The starting design is a nanobody that rests all three CDR loops against the CRISPR-associated endoribonuclease Cas2 from Bacillota. All structures and binding effects here are computational predictions, with no experimental measurement behind them. Numbering is sequential along each chain, not by an antibody scheme.

Target: MSGKMKYYLVCYDIREPKRWKKCFRLMKGYGERIQYSVFQCYLSERAMAQLRWELAKILSKEDSLLIAPIYAPDQNKIIQWNMSAEWSPDRERFKTL

Starting design: QVQLQESGGGLVQAGGSLRLSCAASGSDVEDYYVGWYRQAPGKEREFVAAIGIVGSTNYADSVKGRFTISRDNAKNTVYLQMNSLKPEDTAVYYCAVRRNPFDENVYWGQGTQVTVSS

A model of the two together, with the target as the first chain:
């Protein structure tokens, strides 16, 4: 069975365009984009570990990565303005193929 | 919504080869974790091979060295090259996509029959 699911904010800054595109494609498999290089993820610890392992294969020492777990009740406290797509607690957004 | 169509199955003699194709439409196949699974009569569906978004591959022990999974993004198609086929490989082969290896949401193709005669 899947493990307990957690919300994550994932942000990256990748300077080389080909690596950026690989990272973007990878992240679409693990989450939903809310800004250019910012994703909302809803993942088990195992899925997050797999994501981190795959990200390590793409990222270079000049790139940056931030992964922050978000405590689910705090989602109502997230302040958003003029986002490309909003952070949403709606889990149905993660079930579309 | 992604759609999948498998092809390339058939009847082949032991020791022979087949190449299965999984053509995707409605979405880009390169955006998915794509796997091949097989189901023989009276058995549970089992993992055969998979290719990840960044190109890494995994194989079941029973097929390592004989089967090769690959992806052609221009044709939006994933292939399974099956060499040195054995009667034990006889099954319906399914292509499946998921967003990542641990996602429970899976889209299955219709399947293609592979029959290996002794």

In CDR1, Glu30 and Asp31 form salt bridges with the target's helical Arg25, and Asp31 also pairs with Lys28. In CDR2, Ile53 lies against the target's Arg25 and Leu26, and Val54 against Ile58. From CDR3, Arg99 hydrogen-bonds to the target backbone and pairs with Glu32, while Pro101 and Phe102 rest on the helix carrying Gln50. The binder's Tyr32 and Asn105 touch the target's C-terminal tail. This design is the first parent sequence.

With I53V and F102Y in place, predicted binding rises. Val53 in CDR2 keeps the contacts with the target's Arg25 and Leu26, and Tyr102 in CDR3 lies on Arg46, Ala47 and Gln50 as phenylalanine did. A hydroxyl may suit that polar surface, but the unchanged contacts do not explain the gain. This variant becomes the parent sequence.

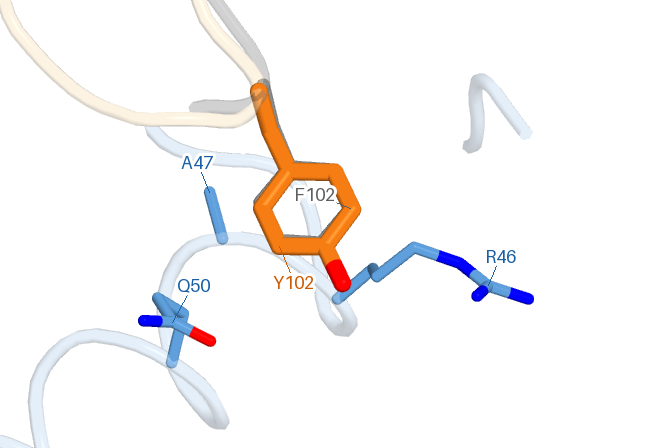
F102Y beside the target's Arg46, Ala47 and Gln50, with the old side chain gray, the new one orange and target residues blue. Each close-up shows one of several predicted models, with close polar atoms joined by dashes; some don't hold up in repeat predictions, and the text doesn't count them.

Predicted affinity after N100Y and P101I stands far below that of the parent sequence. In the parent's CDR3, Asn100 hydrogen-bonds to the backbone of the target's Gly29 and touches Tyr30, while Pro101 rests on Gln50. The variant cannot be placed reliably. Losing a compact polar group and proline's rigidity together may unsettle the loop, and neither edit is kept.

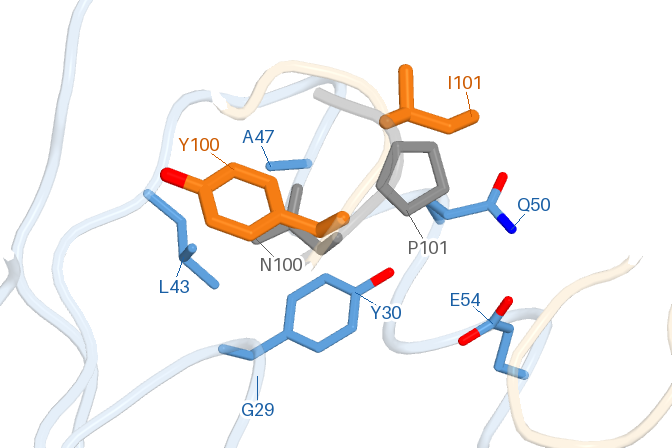
N100Y and P101I near the target's Gly29, Tyr30 and Gln50.

The D103A and N105Y variant is predicted to outperform the parent sequence in binding. Position 103 in CDR3 has no steady target contact with either residue. Tyr105 gives up asparagine's packing and backbone hydrogen bond at the target's Lys95 and settles on Leu97, which the binder's Val97 now touches too. Covering this nonpolar side chain plausibly helps, though removing the aspartate's charge could also contribute. Both edits carry forward.

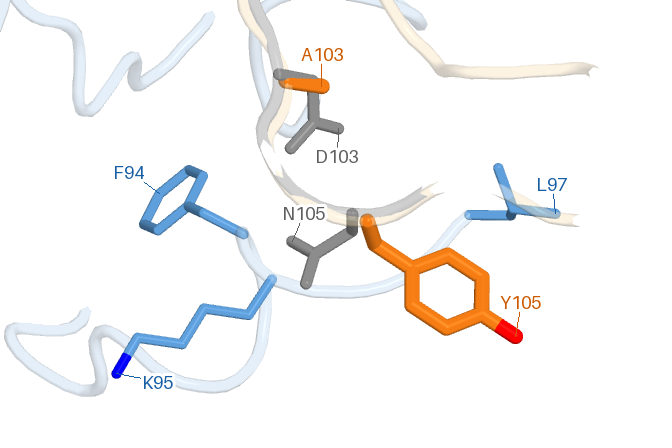
N105Y and D103A with the target's Phe94, Lys95 and Leu97.

The binder bearing S56H and P101L is predicted to fall far short of the parent sequence. Ser56 in CDR2 had touched the target's Trp53, and Pro101 had touched Gln50; now no dependable pose emerges. This second proline replacement suggests that the ring helps shape CDR3, although the bulkier histidine could also be responsible. The parent sequence stays.

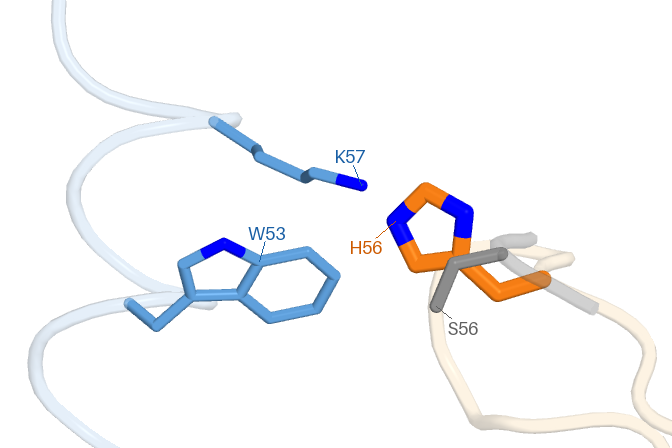
S56H beside the target's Trp53 and Lys57.

Following E30Y and V97Y, computed affinity decreases relative to the parent sequence. Tyr30 in the binder's CDR1 still lies against the target's Arg25 but cannot form glutamate's salt bridge. At the base of CDR3, Tyr97 only grazes the target's Leu97, against which valine sat well. Either loss could account for the decline, and both edits are dropped.

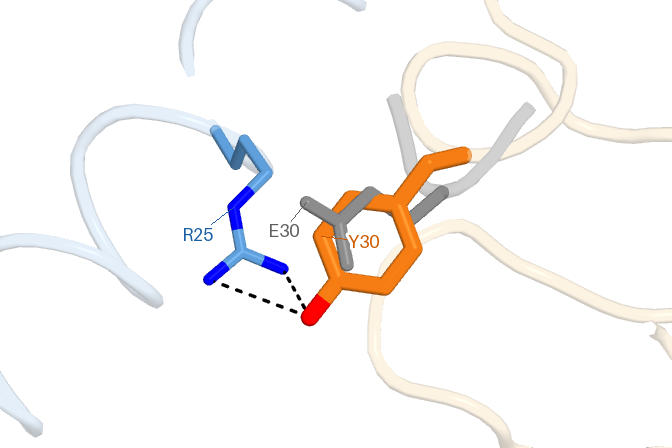
E30Y beside the target's Arg25.

With V53I and Y102F in place, predicted binding falls. These edits restore the starting residues, with Ile53 still on the target's Arg25 and Leu26 and Phe102 still on Arg46, Ala47 and Gln50. The reversal confirms the preference for the valine and tyrosine pair without showing which matters more. Val53 and Tyr102 remain.

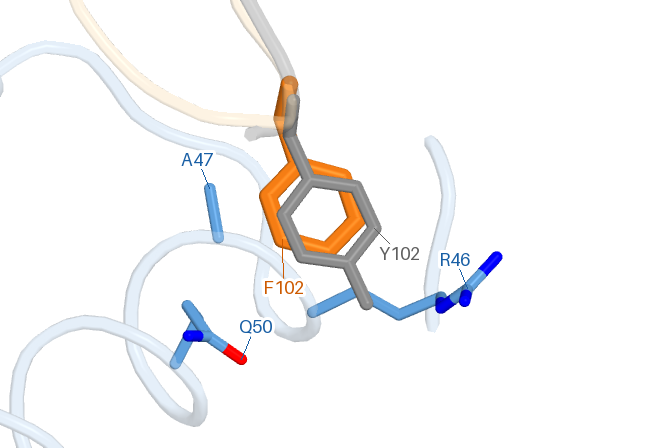
Y102F against the target's Arg46, Ala47 and Gln50.

Modelled affinity after E30K and Y102L stands far below that of the parent sequence, and the binder has no trustworthy placement. Lysine puts a positive charge where Glu30 paired with the target's Arg25, while leucine removes the flat ring that covered Arg46, Ala47 and Gln50. Repulsion and poorer packing are both plausible, and the variant is set aside.

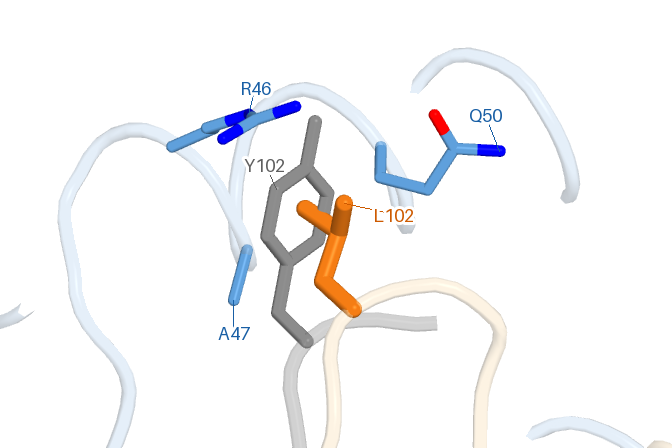
Y102L near the target's Arg46, Ala47 and Gln50.

The E30N and R98M variant is predicted to underperform the parent sequence by a wide margin. Asn30 has a backbone hydrogen bond with the target's Arg25 in place of the salt bridge and packing. Position 98 in CDR3 only brushes the target's Leu97 with either residue. The binder's Asp31 and Tyr32 gain contacts with Lys28 and Gly29, respectively, but its Val54 loses Leu26 and Glu54. The missing charge pair and looser CDR2 probably outweigh the gains, and neither edit is retained.

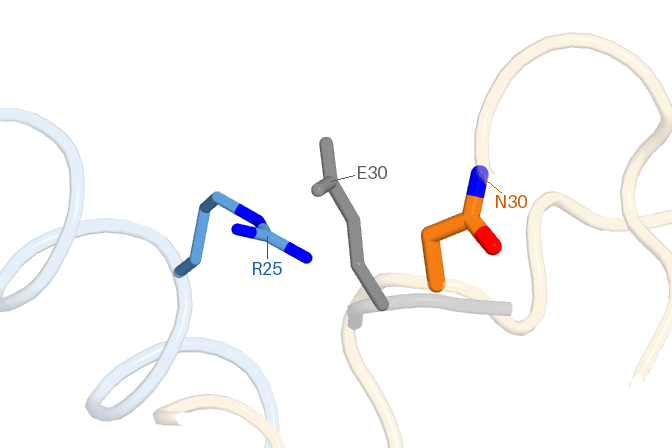
E30N beside the target's Arg25.

The binder bearing E30H and R99S is expected to bind far more weakly than the parent sequence. His30 touches and hydrogen-bonds to the target's Arg25 but lacks a negative charge. Arg99 had bonded to the backbone of Lys28, Gly31, Arg93 and Thr96 and paired with Glu32. The short serine bonds only to Gly29, though it still touches Leu97, which the binder's Tyr32 and Val97 now lose. Arginine's reach appears to tie the target's tail into the interface. The parent sequence is unchanged.

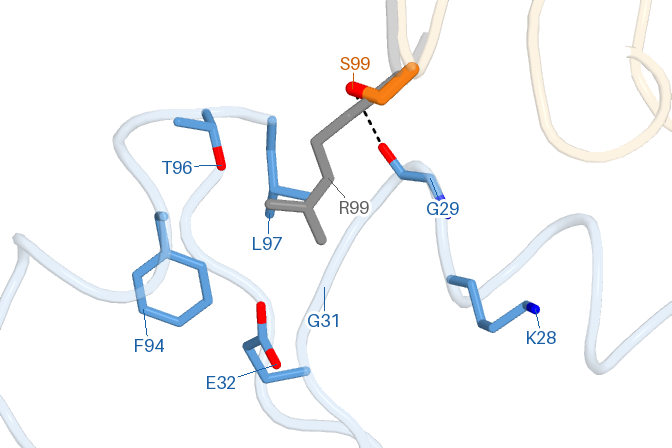
R99S among the target's Lys28, Gly29, Gly31, Glu32, Thr96 and Leu97.

Following R99M and N100V, predicted affinity decreases sharply from that of the parent sequence, and the pose becomes uncertain. Methionine has much of arginine's length but cannot pair with the target's Glu32 or donate side-chain hydrogen bonds. Valine likewise removes the amide beside Gly29 and Tyr30. Nonpolar groups seem ill suited to this exposed target backbone, and both edits are discarded.

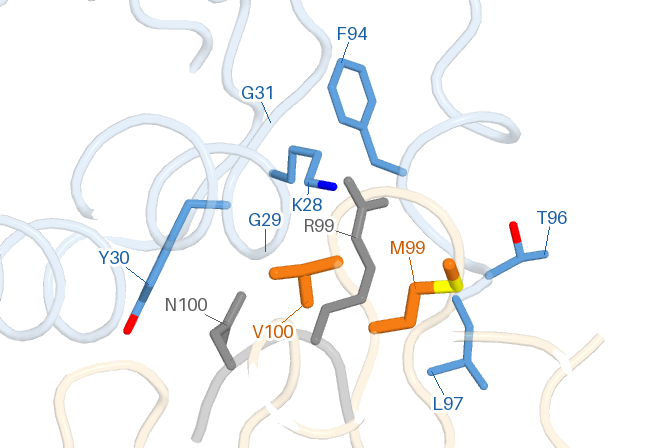
R99M and N100V, laid onto the earlier design's pose, near the target's Lys28, Gly29, Tyr30 and Gly31.

With S56V and R99T in place, predicted binding falls steeply, and no reliable pose is found. Valine removes the hydroxyl next to the target's Trp53, while threonine is uncharged and probably too short to span arginine's partners. The result resembles the other Arg99 replacements and says little about valine alone. Neither edit carries forward.

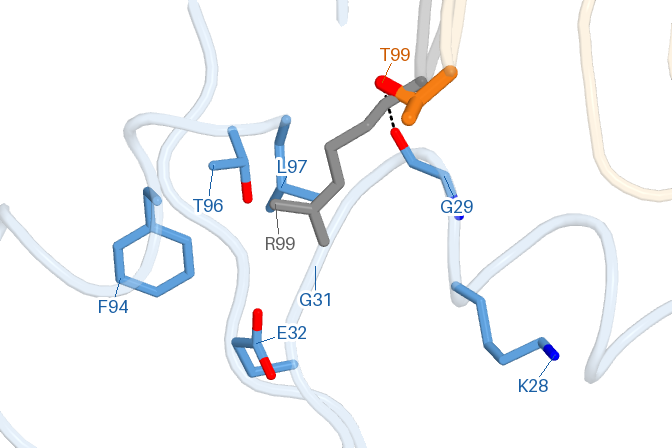
R99T near the target's Lys28, Gly31, Glu32 and Thr96.

Predicted affinity after S56F and Y102F stands far below that of the parent sequence, with no settled placement. Serine's small contact with the target's Trp53 gives way to a large ring, and position 102 loses its hydroxyl beside Arg46 and Gln50. Earlier designs held a pose with Phe102, so suspicion falls mainly on Phe56 or the combination. The parent sequence stands.

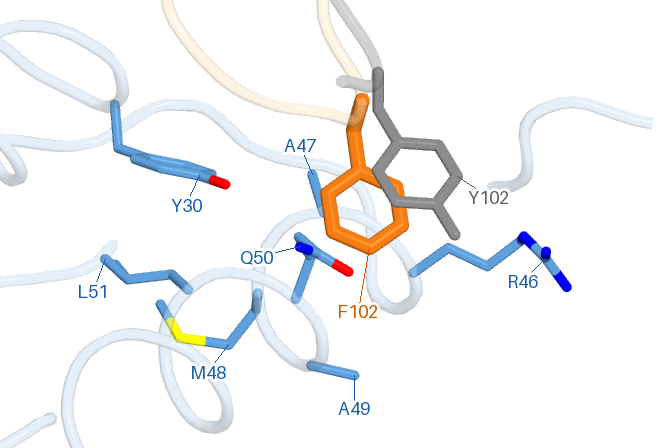
Y102F, laid onto the earlier design's pose, beside the target's Arg46, Ala47 and Gln50.

The V54I and S56N variant is predicted to bind better than the parent sequence. In CDR2, Ile54 keeps valine's contacts with the target's Leu26, Glu54 and Ile58 and extends to Lys57. Asn56 stays against Trp53 and adds a hydrogen bond to Glu54. These modest enlargements appear to match a helical face that mixes nonpolar and charged groups, though their contributions are not separated. This variant becomes the parent sequence.

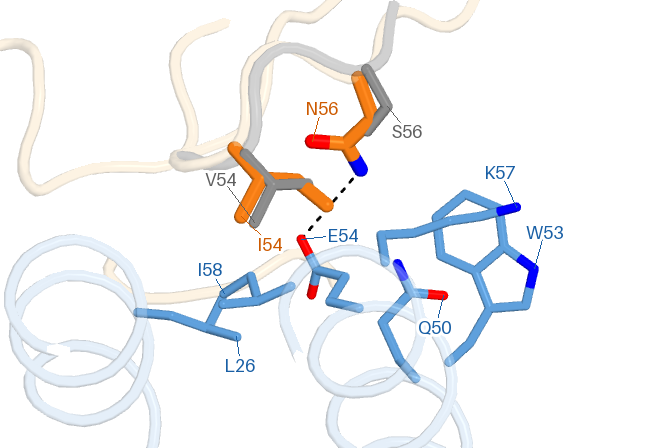
V54I and S56N against the target's Leu26, Trp53, Glu54, Lys57 and Ile58.

The binder bearing Y32W and R99H is predicted to do far worse than the parent sequence and cannot be positioned with confidence. Tryptophan enlarges the CDR1 ring that rested on the target's Leu97. Histidine, shorter and mostly neutral, is unlikely to reproduce Arg99's backbone bonds or its salt bridge to Glu32. That loss could mask any effect of tryptophan, and both edits are dropped.

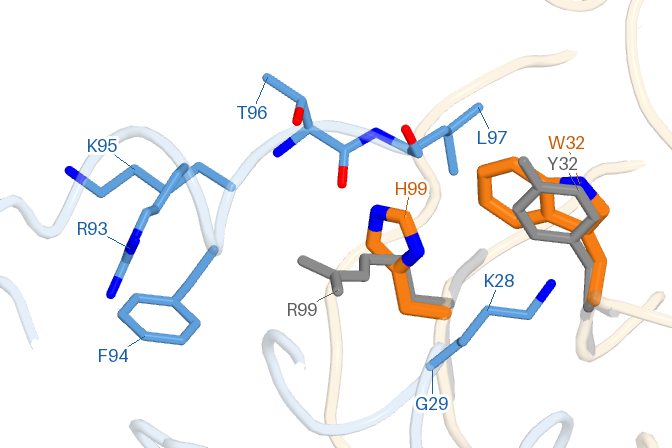
R99H and Y32W, laid onto the earlier design's pose, near the target's Lys28, Gly29, Thr96 and Leu97.

Following V97T and Y102H, modelled affinity decreases greatly against the parent sequence, again without a credible pose. Threonine puts a hydroxyl where the binder's Val97 met the target's nonpolar Leu97, and histidine offers a smaller, more polar ring to Arg46, Ala47 and Gln50. Both may weaken CDR3 packing despite their similar shapes. Neither is kept.

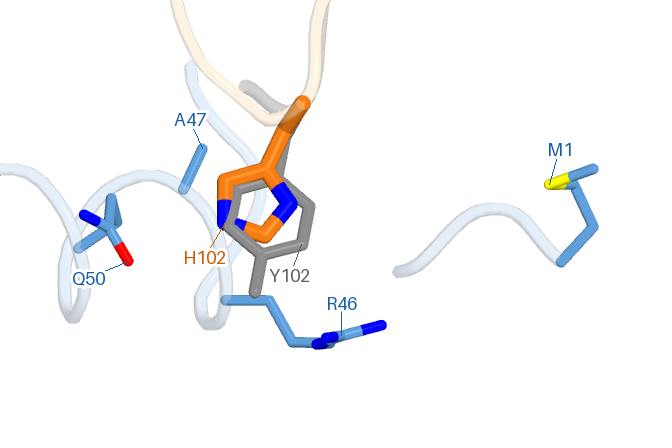
Y102H near the target's Arg46, Ala47 and Gln50.

With V53A and Y105F in place, predicted binding falls a long way. Ala53 keeps the target's Leu26 but no longer reaches Arg25. Phe105 leaves Leu97 and only skims Lys95 and Thr96, hinting that tyrosine's hydroxyl helps position the ring. The binder's Asp31 gains packing on Arg25 and Lys28, and Tyr32 on Gly29, apparently without compensating. The parent sequence is retained.

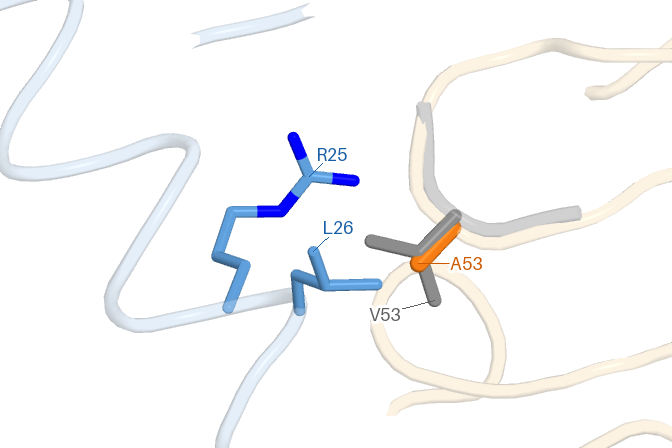
V53A beside the target's Arg25 and Leu26.

Predicted affinity after I54K and N56I stands far below that of the parent sequence, and the placement is unreliable. Lysine brings a charge to isoleucine's seat on the target's Leu26 and Ile58, close to the like-charged Lys57. Ile56 cannot make asparagine's hydrogen bond to Glu54. Swapping the polar and nonpolar roles probably mismatches both sites, and the edits are discarded.

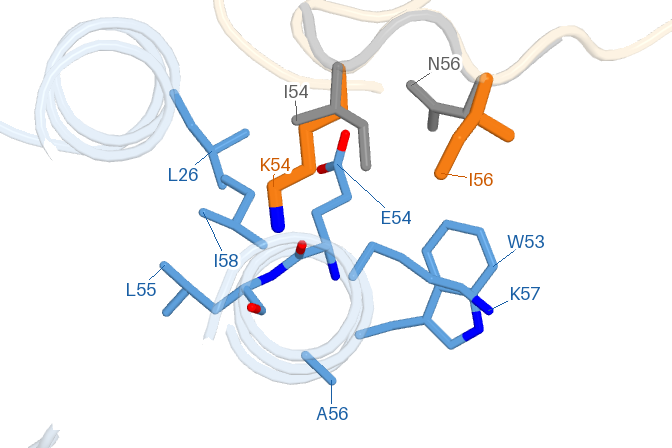
I54K and N56I, laid onto the earlier design's pose, near the target's Leu26, Trp53, Glu54, Lys57 and Ile58.

The N56F and R99Y variant is predicted to underperform the parent sequence heavily. Phe56 lies on the target's Trp53 and Lys57 but loses the bond to Glu54. Tyr99 keeps the packing on Gly29, Thr96 and Leu97 but none of arginine's hydrogen bonds or its salt bridge. The binder shifts, and its Tyr32, Val97 and Tyr105 all leave Leu97. Aromatic packing seems a poor substitute for these polar anchors, and neither edit is adopted.

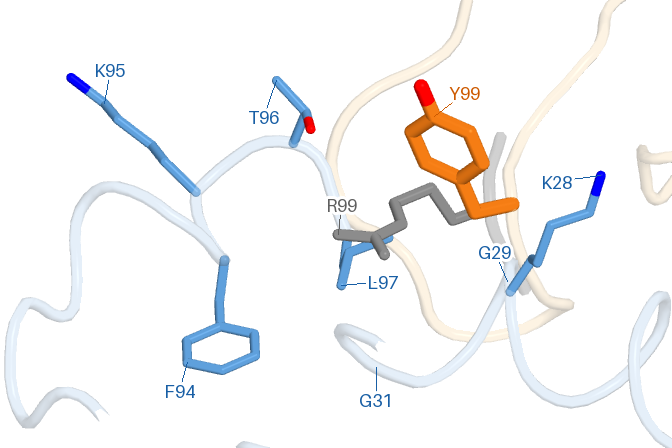
R99Y among the target's Lys28, Gly29, Gly31, Phe94, Thr96 and Leu97.

The best design overall carries I53V, V54I, S56N, F102Y, D103A and N105Y. It is predicted to bind far better than the starting design, with moderate confidence in the modelled interface.

Final design: QVQLQESGGGLVQAGGSLRLSCAASGSDVEDYYVGWYRQAPGKEREFVAAIGVIGNTNYADSVKGRFTISRDNAKNTVYLQMNSLKPEDTAVYYCAVRRNPYAEYVYWGQGTQVTVSS

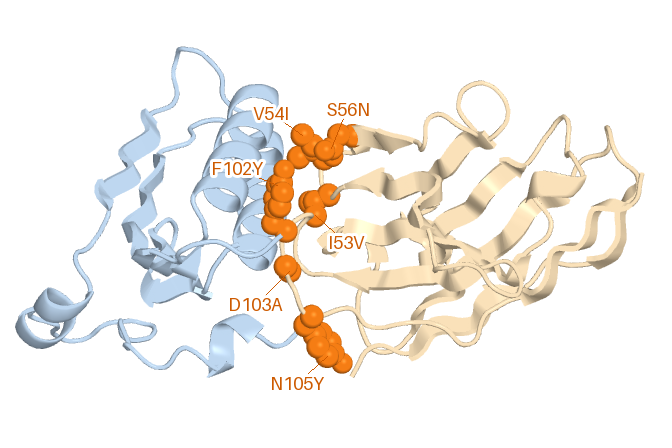
The final complex, with the target pale blue, the binder pale orange and side chains that differ from the start shown as orange spheres.

Because edits came in pairs, single-position preferences are inferences. The predictions favor a binder with arginine at 99, reaching the target's Glu32 and the backbone around Lys28 and the tail, followed by Asn100 and a rigid Pro101. They favor acidic residues at 30 and 31 facing Arg25 and Lys28, and tyrosine at 102 over Arg46, Ala47 and Gln50. CDR2 does best with branched nonpolar residues, Val53 and Ile54, over the surface around Leu26 and Ile58, and a compact polar Asn56 bonding to Glu54. The target's Leu97 is best enclosed by nonpolar and aromatic groups, supplied here by Val2, Tyr32, Val97, Tyr105 and Tyr107.

The predictions argue against replacing Arg99 or Pro101, removing the negative charge at 30, shrinking 53 to alanine, placing lysine at 54, putting bulky or nonpolar groups at 56, using leucine or histidine at 102, or loosening the packing around the target's Leu97.